# A helical minibinder against the ribosomal silencing factor RsfS

The target was RsfS from an unclassified Geomicrobium, a member of a protein family that keeps ribosomal subunits from joining. Its site combined a stretch of β-sheet, a neighbouring helical segment and the surrounding loops, with exposed aromatic and aliphatic side chains bordered by charged ones.

Target sequence: MNNKELLKVAVQAADGKNAQNLMALDMKGISILADYFIIGHGGSVKQVQAIANEVKSMAEKAGAEVKRMEGYQEGRWVLVDLGDVVAHIFHEEDRLYYNIEKLWGEADQVEISQMLA

Starting binder, 68 residues: SKSKEEIIDEFLDELEKKAEKNGISEESIHVILKKMLKALFRKLGIDDDDEFIERLIRRVIRRFRRRR

Co-folded model of the target and the binder:
Amino acid sequence: MNNKELLKVAVQAADGKNAQNLMALDMKGISILADYFIIGHGGSVKQVQAIANEVKSMAEKAGAEVKRMEGYQEGRWVLVDLGDVVAHIFHEEDRLYYNIEKLWGEADQVEISQMLA
Amino acid sequence: SKSKEEIIDEFLDELEKKAEKNGISEESIHVILKKMLKALFRKLGIDDDDEFIERLIRRVIRRFRRRR
């Protein structure tokens, strides 16, 4: 499964649990951490955990090895490491506070609207 | 070819510059660095060493304080 297909699986999984303001960043040539970042949020700790679990579950079903879900228990900022794709699932308040998408504001956004339709 | 130490140093330098440019608080940068370094260590195949990660973070924060 290529990294773009993995991105689609992860975006669709997060959307399936009503992650809000989903965006994807093309990180190739920007950071060694991943080829793509996904950033989204939920309105509660429980919703954040549900989104993170769905991303993990759907990626595993598609054949990806899910390396780690850092911060899952707190449910404030969960980093779901899929290898070439890293999903950042925030509680809404923490997304506003850390504003990590601003740190990589030079990264091209990936059009994900077709993945959601 | 770059050593793992060089890769880590460059990553931290870049992240520090981004944080300074965007006015990220010292408290926020600590949390961000910890999450990013854990992810970087997994990518590089380095064991998760909380003491080492914390030393790297403290070094960056000292530089960040000097620029403020």

All structures and effects on binding described here were computed, and none has been tested experimentally. Each design was made from the running best and compared with it. Substitutions always refer to the binder, whose first two helices faced the site.

## The aromatic patch and its flanking loops

The first design combined p.Phe11Leu and p.Val31Leu. Phe11, in helix 1, had rested on the target's Leu33, and Val31, in helix 2, against the target's Trp77 and Tyr98. The modelled interface deteriorated sharply. Both leucines kept those partners and Leu11 also reached the target's Ile32, but binder Lys35 lost its hydrogen bond to the target's Glu70 backbone and binder Arg42 its salt bridge to Asp81. The altered shapes may have shifted how the helices sat.

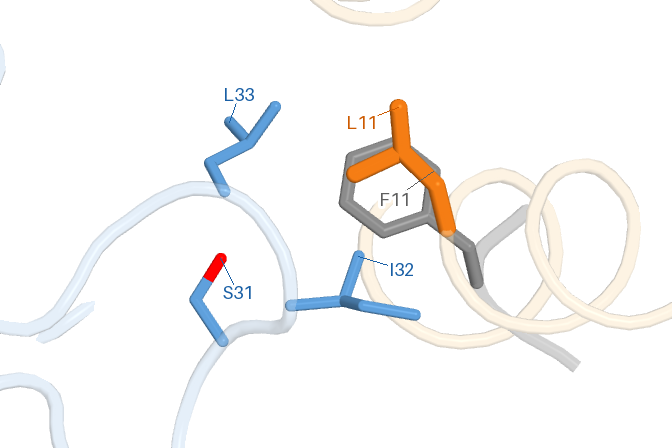
Close-up of p.Phe11Leu by the target's Ser31, Ile32 and Leu33, with the old side chain gray, the new one orange and target residues blue. Dashes in these pictures mark polar contacts in a single prediction; a bond that most other predictions lack is treated as absent in the text.

Next came p.Val31Ala with p.Lys35Asn. Beside Val31, Lys35 had lain along the target's Trp77 and hydrogen-bonded to the backbone of Glu70 and Trp77. This design ranked far lower. Ala31 reached only the target's Tyr98, and Asn35 touched Trp77 without either hydrogen bond. Both side chains were probably too short for their roles.

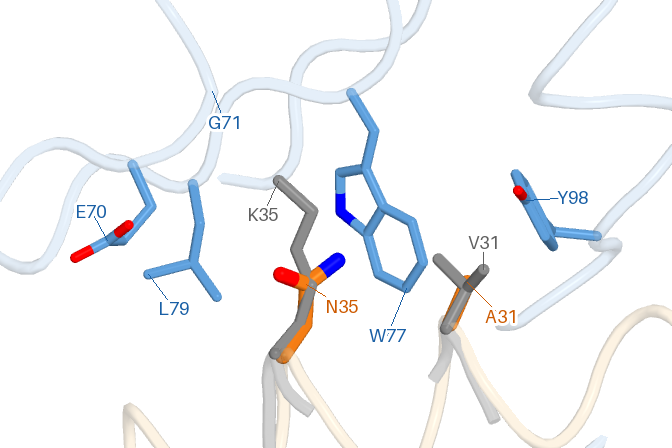
p.Lys35Asn and p.Val31Ala beside the target's Glu70, Trp77 and Tyr98.

Tryptophans entered through p.Ser25Trp and p.Ile32Trp. Ser25, in a loop, had only grazed the target's Tyr97, whereas Ile32 sat among the target's Trp77, Tyr98 and Leu103. The pair was predicted to diminish binding greatly. Trp25 found no stable partner, Trp32 lost the target's Tyr98, and binder Leu15 and Met36 each lost a hydrophobic partner. An indole at 32 may have been too bulky to let its neighbours settle.

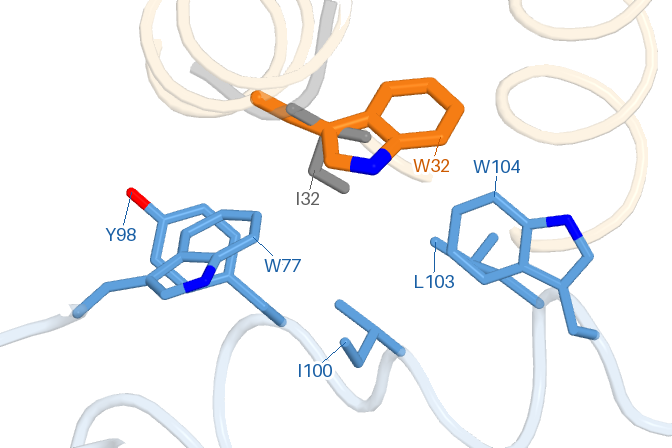
p.Ile32Trp among the target's Trp77, Tyr98, Leu103 and Trp104.

With p.Leu15Thr and p.Lys38Thr, the residues replaced were a leucine against the target's Trp104 and a lysine that formed a salt bridge with the target's Glu70, close to the like-charged Arg68. The design fell far below the running best. Thr15 left Trp104 and only brushed the target's Leu103, while Thr38 met Glu70 without the charge pairing. Lost cover on the tryptophan was a plausible cause, as was threonine's weak preference for helices.

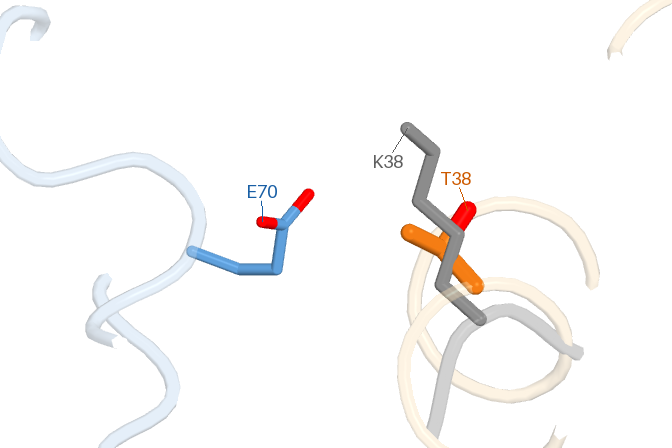
p.Lys38Thr next to the target's Glu70.

Another design paired p.Leu15Met with p.Lys18Leu. Leu15 and Lys18 had shared the target's Trp104, with the lysine also touching Leu103 and forming a salt bridge to Glu106. The ranking was essentially unchanged, and the starting binder remained the running best. Both new residues kept the hydrophobic contacts, suggesting that these mattered more than the lost salt bridge.

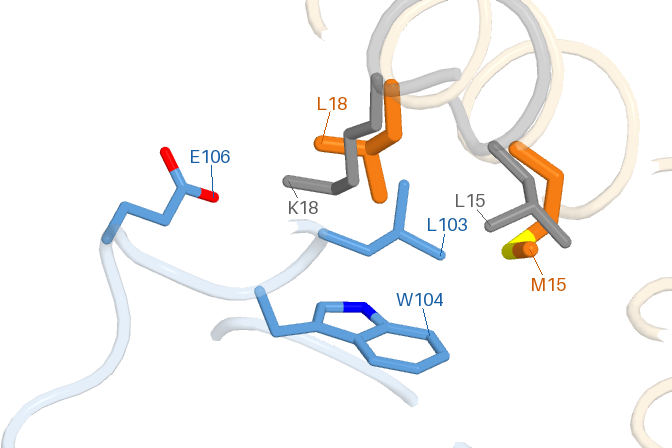
p.Lys18Leu and p.Leu15Met against the target's Leu103, Trp104 and Glu106.

## The charged edge of the sheet and its neighbours

The substitution p.Leu15Met, at the contact with the target's Trp104, returned alongside p.Arg42Val. Arg42 had formed a salt bridge with the target's Asp81 while pressing against the positively charged Arg68. The modelled interface improved, and both substitutions were carried forward. Met15 stayed on Trp104, Val42 lay against the target's Lys67 and Arg68, and binder Lys18 gained a hydrogen bond to the target's Leu103 backbone. Relief of charge repulsion probably outweighed the lost salt bridge, though Val42 was never tested alone.

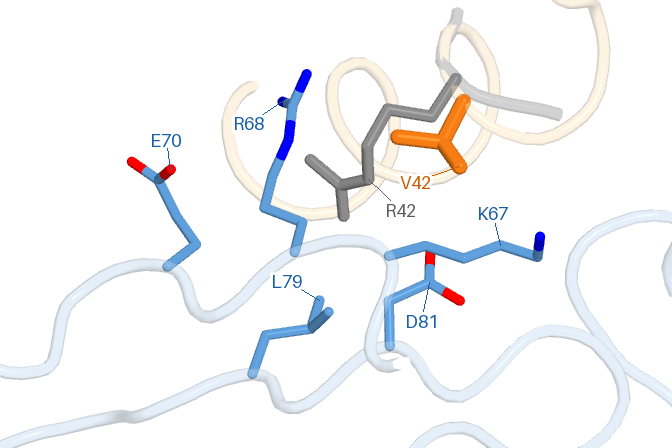
p.Arg42Val near the target's Lys67, Arg68 and Asp81.

On this new background came p.Glu14Leu and p.Ile32Met. Glu14 had hardly reached the target's Ile30, while binder Ile32 still met the target's Trp77, Tyr98 and Leu103. The design ranked lower. Leu14 picked up the target's Trp104, but Met32 lost Leu103, as did binder Ile24, and binder Met36 lost Trp104. Flexible methionine may have organised this cluster less well than branched isoleucine.

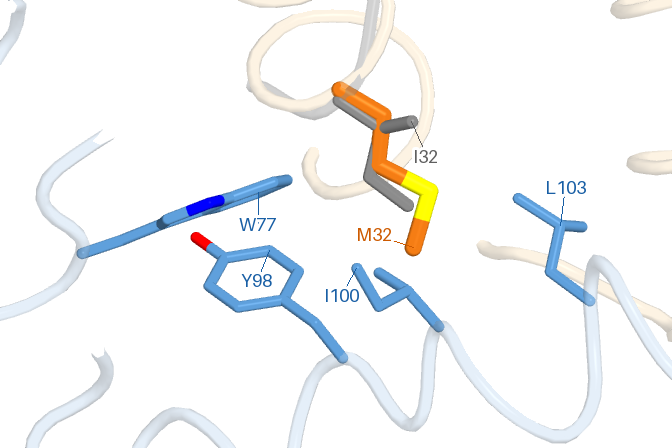
p.Ile32Met among the target's Trp77, Tyr98 and Leu103.

In the design carrying p.Lys35Ala and p.Val42Ile, the lysine had bonded to the target's Glu70 and Trp77 backbone, and the valine had touched the target's Lys67 and Arg68. Predicted binding diminished drastically. The binder could not be placed reliably, so no new contacts could be read. Removing the lysine's anchoring side chain seemed likelier to matter than adding one carbon at 42.

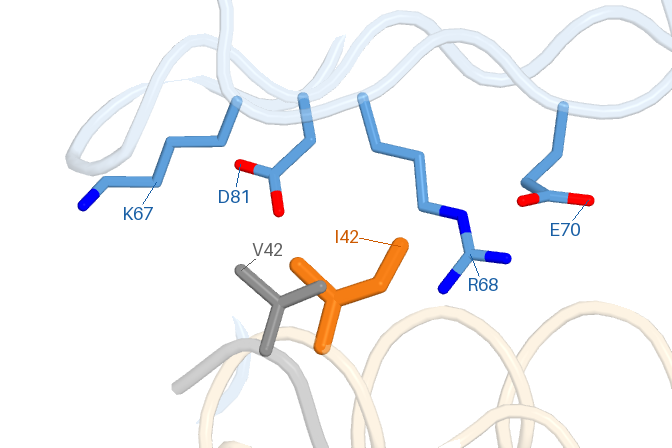
p.Val42Ile by the target's Lys67, Arg68, Glu70 and Asp81.

The pair p.Glu14Arg and p.Lys35Gln altered the marginal contact with the target's Ile30 and, again, the lysine bonded to the target's backbone. The modelled interface deteriorated badly. Arg14 remained peripheral. Gln35 still lay on the target's Trp77, but the original hydrogen bonds gave way to a backbone one with Arg68. A neutral amide apparently could not stand in for the longer, charged lysine, although the charge reversal at 14 may also have contributed.

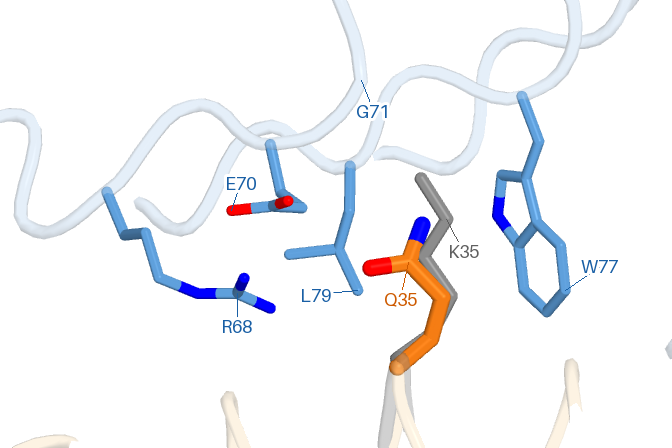
p.Lys35Gln near the target's Arg68, Glu70 and Trp77.

Then p.Lys38Phe was tried with p.Leu44Val. Lys38 had touched the target's Arg68 and Glu70, with a backbone hydrogen bond to the former and a salt bridge to the latter; Leu44 only skimmed the target's Ile32. The ranking held about level, and neither was kept. Phe38 covered both charged residues and Val44 stayed marginal. Losing an attraction and a repulsion together may have roughly cancelled out.

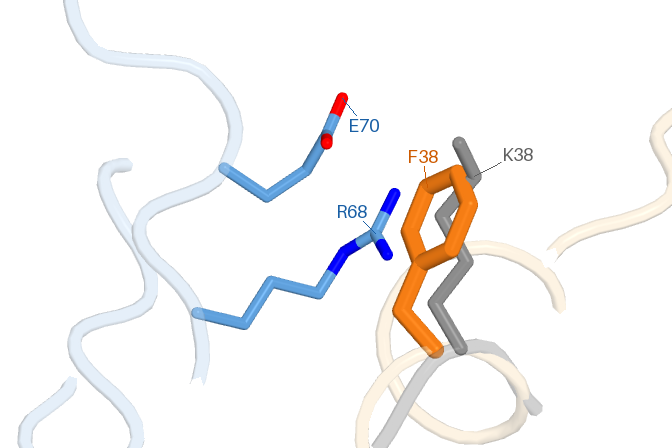
p.Lys38Phe over the target's Arg68 and Glu70.

## The rim and the hydrophobic face of the sheet

Opposite ends of the interface changed with p.Asn22Ser and p.Leu44Phe. Asn22 had touched the target's Lys102 and Leu103, and Leu44 lay just within reach of the target's Ile32. The substitutions were predicted to diminish binding. Ser22 added a backbone hydrogen bond to Lys102 and Phe44 engaged Ile32, but binder Lys18 and Lys35 lost their bonds to the target's Leu103 and Glu70 backbone. Gains at the rim perhaps came at the expense of the central fit.

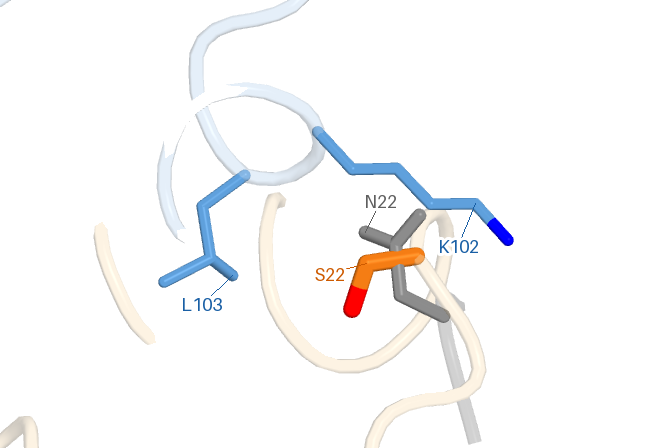
p.Asn22Ser beside the target's Lys102 and Leu103.

The following design introduced p.Ile24Leu and p.Ala39Leu. Ile24, in the loop between the helices, had leaned on the target's Leu103, and Ala39 made only glancing contact with the target's Leu33, Leu79 and Asp81. It ranked higher and became the running best, with both substitutions retained. Leu24 kept its partner, while Leu39 fitted against all of alanine's neighbours and reached the target's Val86. Binder Glu27 gained hydrogen bonds to the target's Tyr97 and Tyr98, and binder Lys35 traded its Glu70 bond for contact with Leu79. Filling a largely hydrophobic hollow at 39 was the likeliest explanation, though the loop change could have helped.

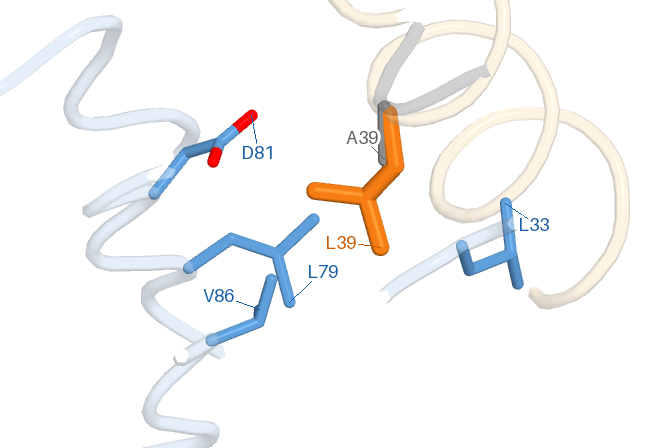
p.Ala39Leu among the target's Leu33, Leu79, Asp81 and Val86.

After that, p.Lys35Asn was combined with p.Val60Gly. Lys35 now touched the target's Trp77 and Leu79 and bonded to the Trp77 backbone; Val60, in helix 3, had no lasting target contact. The modelled interface deteriorated. Asn35 kept both neighbours but not the hydrogen bond, consistent with a need for lysine's reach. Gly60 stayed away from the target, yet could have loosened the binder's own fold.

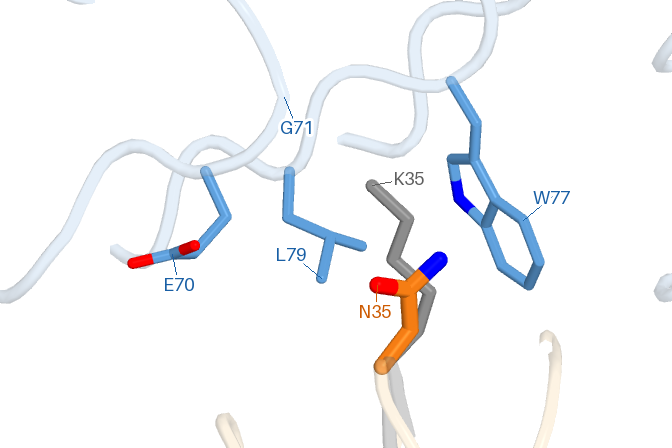
p.Lys35Asn by the target's Glu70, Trp77 and Leu79.

A further design joined p.Lys18Leu to p.Met36Tyr. Lys18 had engaged the target's Leu103, Trp104 and Glu106, and Met36 had spanned the target's Leu33, Trp77 and Trp104. Predicted binding hardly moved, so the running best stood. Tyr36 gave up Trp77 but reached the target's Phe37 and His88 and hydrogen-bonded to Trp104. Leu18 retained only Trp104, while binder Lys21 took over the Glu106 salt bridge. The gains and losses seemed to balance.

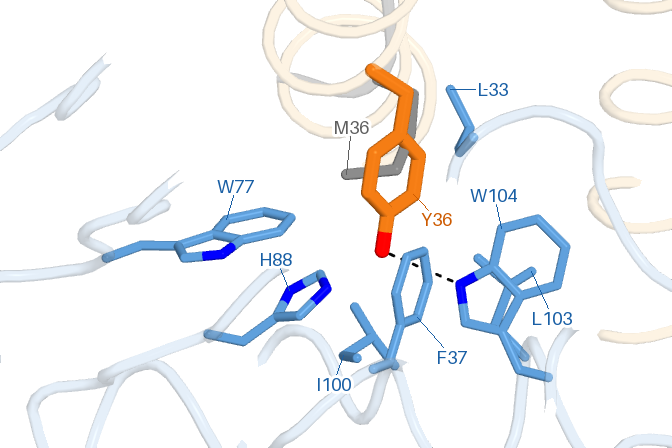
p.Met36Tyr among the target's Leu33, Phe37, Trp77, His88 and Trp104.

Phenylalanines were placed by p.Asn22Phe and p.Leu39Phe. Asn22 had touched the target's Leu103, and Leu39 occupied the hollow lined by the target's Leu33, Leu79, Asp81 and Val86. This design ranked much lower. Phe22 added the target's Lys102, but Phe39 lost Leu33, and binder Glu27 lost its bonds to the target's tyrosines. A rigid ring may have overfilled the hollow and tilted helix 2.

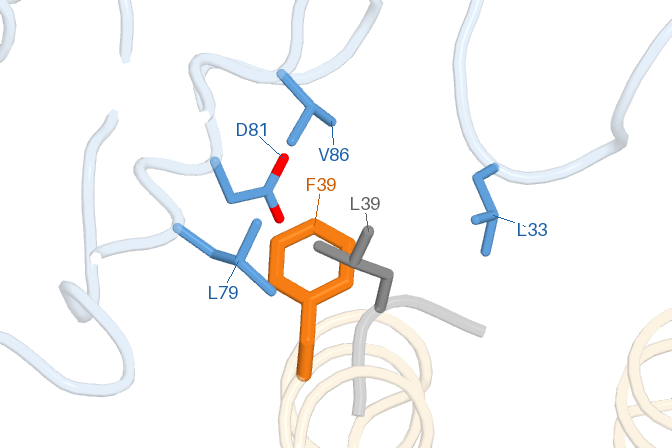
p.Leu39Phe among the target's Leu33, Leu79, Asp81 and Val86.

## Around Glu70, Tyr98 and Trp104 of the target

The reversion p.Met15Leu accompanied p.Lys38Met. Met15 had covered the target's Trp104, and Lys38 had paired with the target's Glu70 near Arg68. The modelled interface was much the same, and neither substitution was adopted. Leu15 kept Trp104, while Met38 lay across Arg68 and Glu70. Leucine and methionine looked interchangeable at 15, and a sizeable nonpolar residue again appeared acceptable at 38.

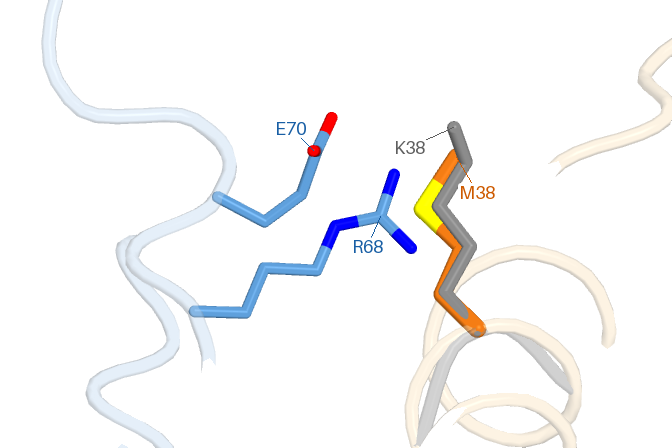
p.Lys38Met across the target's Arg68 and Glu70.

With p.Ile32Tyr and p.Lys38Phe, aromatic rings replaced the isoleucine among the target's Trp77, Tyr98 and Leu103 and the lysine paired with the target's Glu70. Binding was predicted to diminish. Phe38 touched the target's Arg68, Glu70 and Leu79, while Tyr32 kept Leu103 and met Trp104 but left Trp77 and Tyr98. Since Phe38 had been tolerated earlier, suspicion fell on the tyrosine's fit.

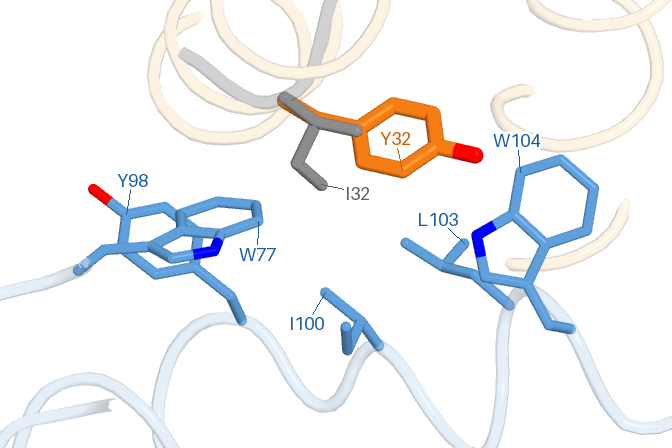
p.Ile32Tyr among the target's Trp77, Tyr98, Leu103 and Trp104.

The substitutions p.Asn22Ile and p.Ser28Gln changed residues that had touched the target's Leu103 and Tyr98, respectively. The design ranked about level with the running best and was not kept. Ile22 added the target's Lys102, and Gln28 reached Tyr97 and hydrogen-bonded to its backbone. These extra contacts were probably too exposed to count for much.

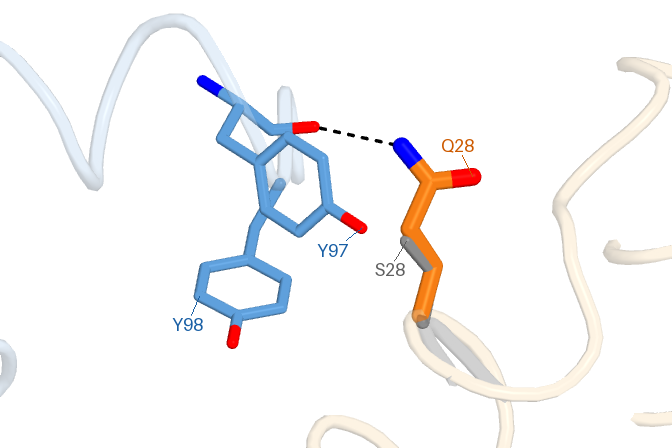
p.Ser28Gln beside the target's Tyr97 and Tyr98.

In another design, p.Lys18Tyr came with p.Leu40Ala. Lys18 had touched the target's Leu103 and Trp104, bonded to the Leu103 backbone and paired with Glu106; Leu40 had covered the target's Ile32 and Leu33. The modelled interface deteriorated severely. Tyr18 hydrogen-bonded to Leu103 and Glu106, but both it and binder Met15 lost Trp104, and Ala40 scarcely reached its loop. Uncovering either hydrophobic surface could have accounted for the decline.

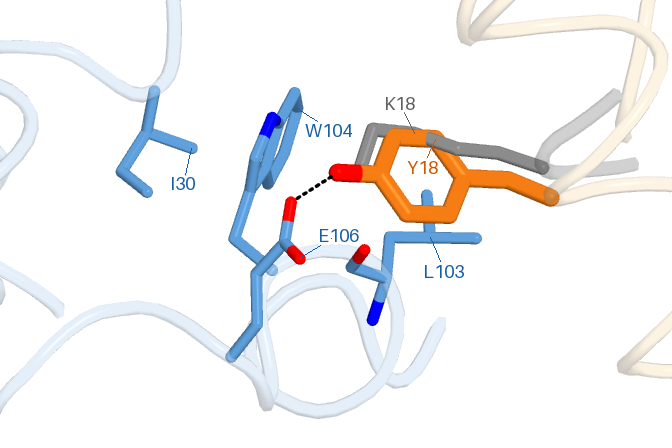
p.Lys18Tyr near the target's Leu103, Trp104 and Glu106.

## The resulting interface

The best design overall carried p.Leu15Met, p.Ile24Leu, p.Ala39Leu and p.Arg42Val. It ranked higher than the starting binder, and its interface was predicted with confidence.

Its sequence: SKSKEEIIDEFLDEMEKKAEKNGLSEESIHVILKKMLKLLFVKLGIDDDDEFIERLIRRVIRRFRRRR

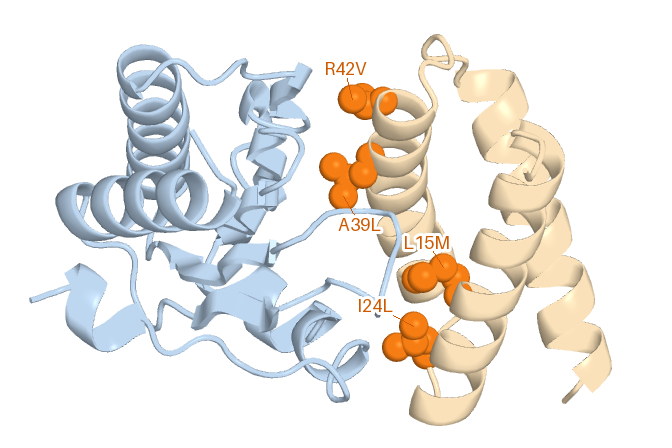
The whole complex, with the target pale blue, the binder pale orange and side chains that differ from the start as orange spheres.

Because substitutions came in pairs, preferences at single positions remained inferences. The predictions favored a closely fitted hydrophobic face on binder helix 2: Val31 and Ile32 against the target's Trp77 and Tyr98, methionine or possibly tyrosine at 36, Leu39 in the hollow by the target's Leu79 and Val86, and Leu40 over the target's Ile32 and Leu33. Binder Lys35 supplied a backbone hydrogen bond at the target's Trp77, and every design that replaced it ranked lower.

Around that core, the models favored Phe11 on the target's Leu33, leucine or methionine at 15 and lysine or leucine at 18 to cover the target's Trp104, and a small neutral residue at 42 beside the target's Lys67 and Arg68. Binder positions 22, 28 and 38 allowed some variety. The predictions argued against aromatic rings at 32 or 39, shorter side chains at 35, positive charge at 42, and extra rim contacts gained at the cost of the hydrophobic centre.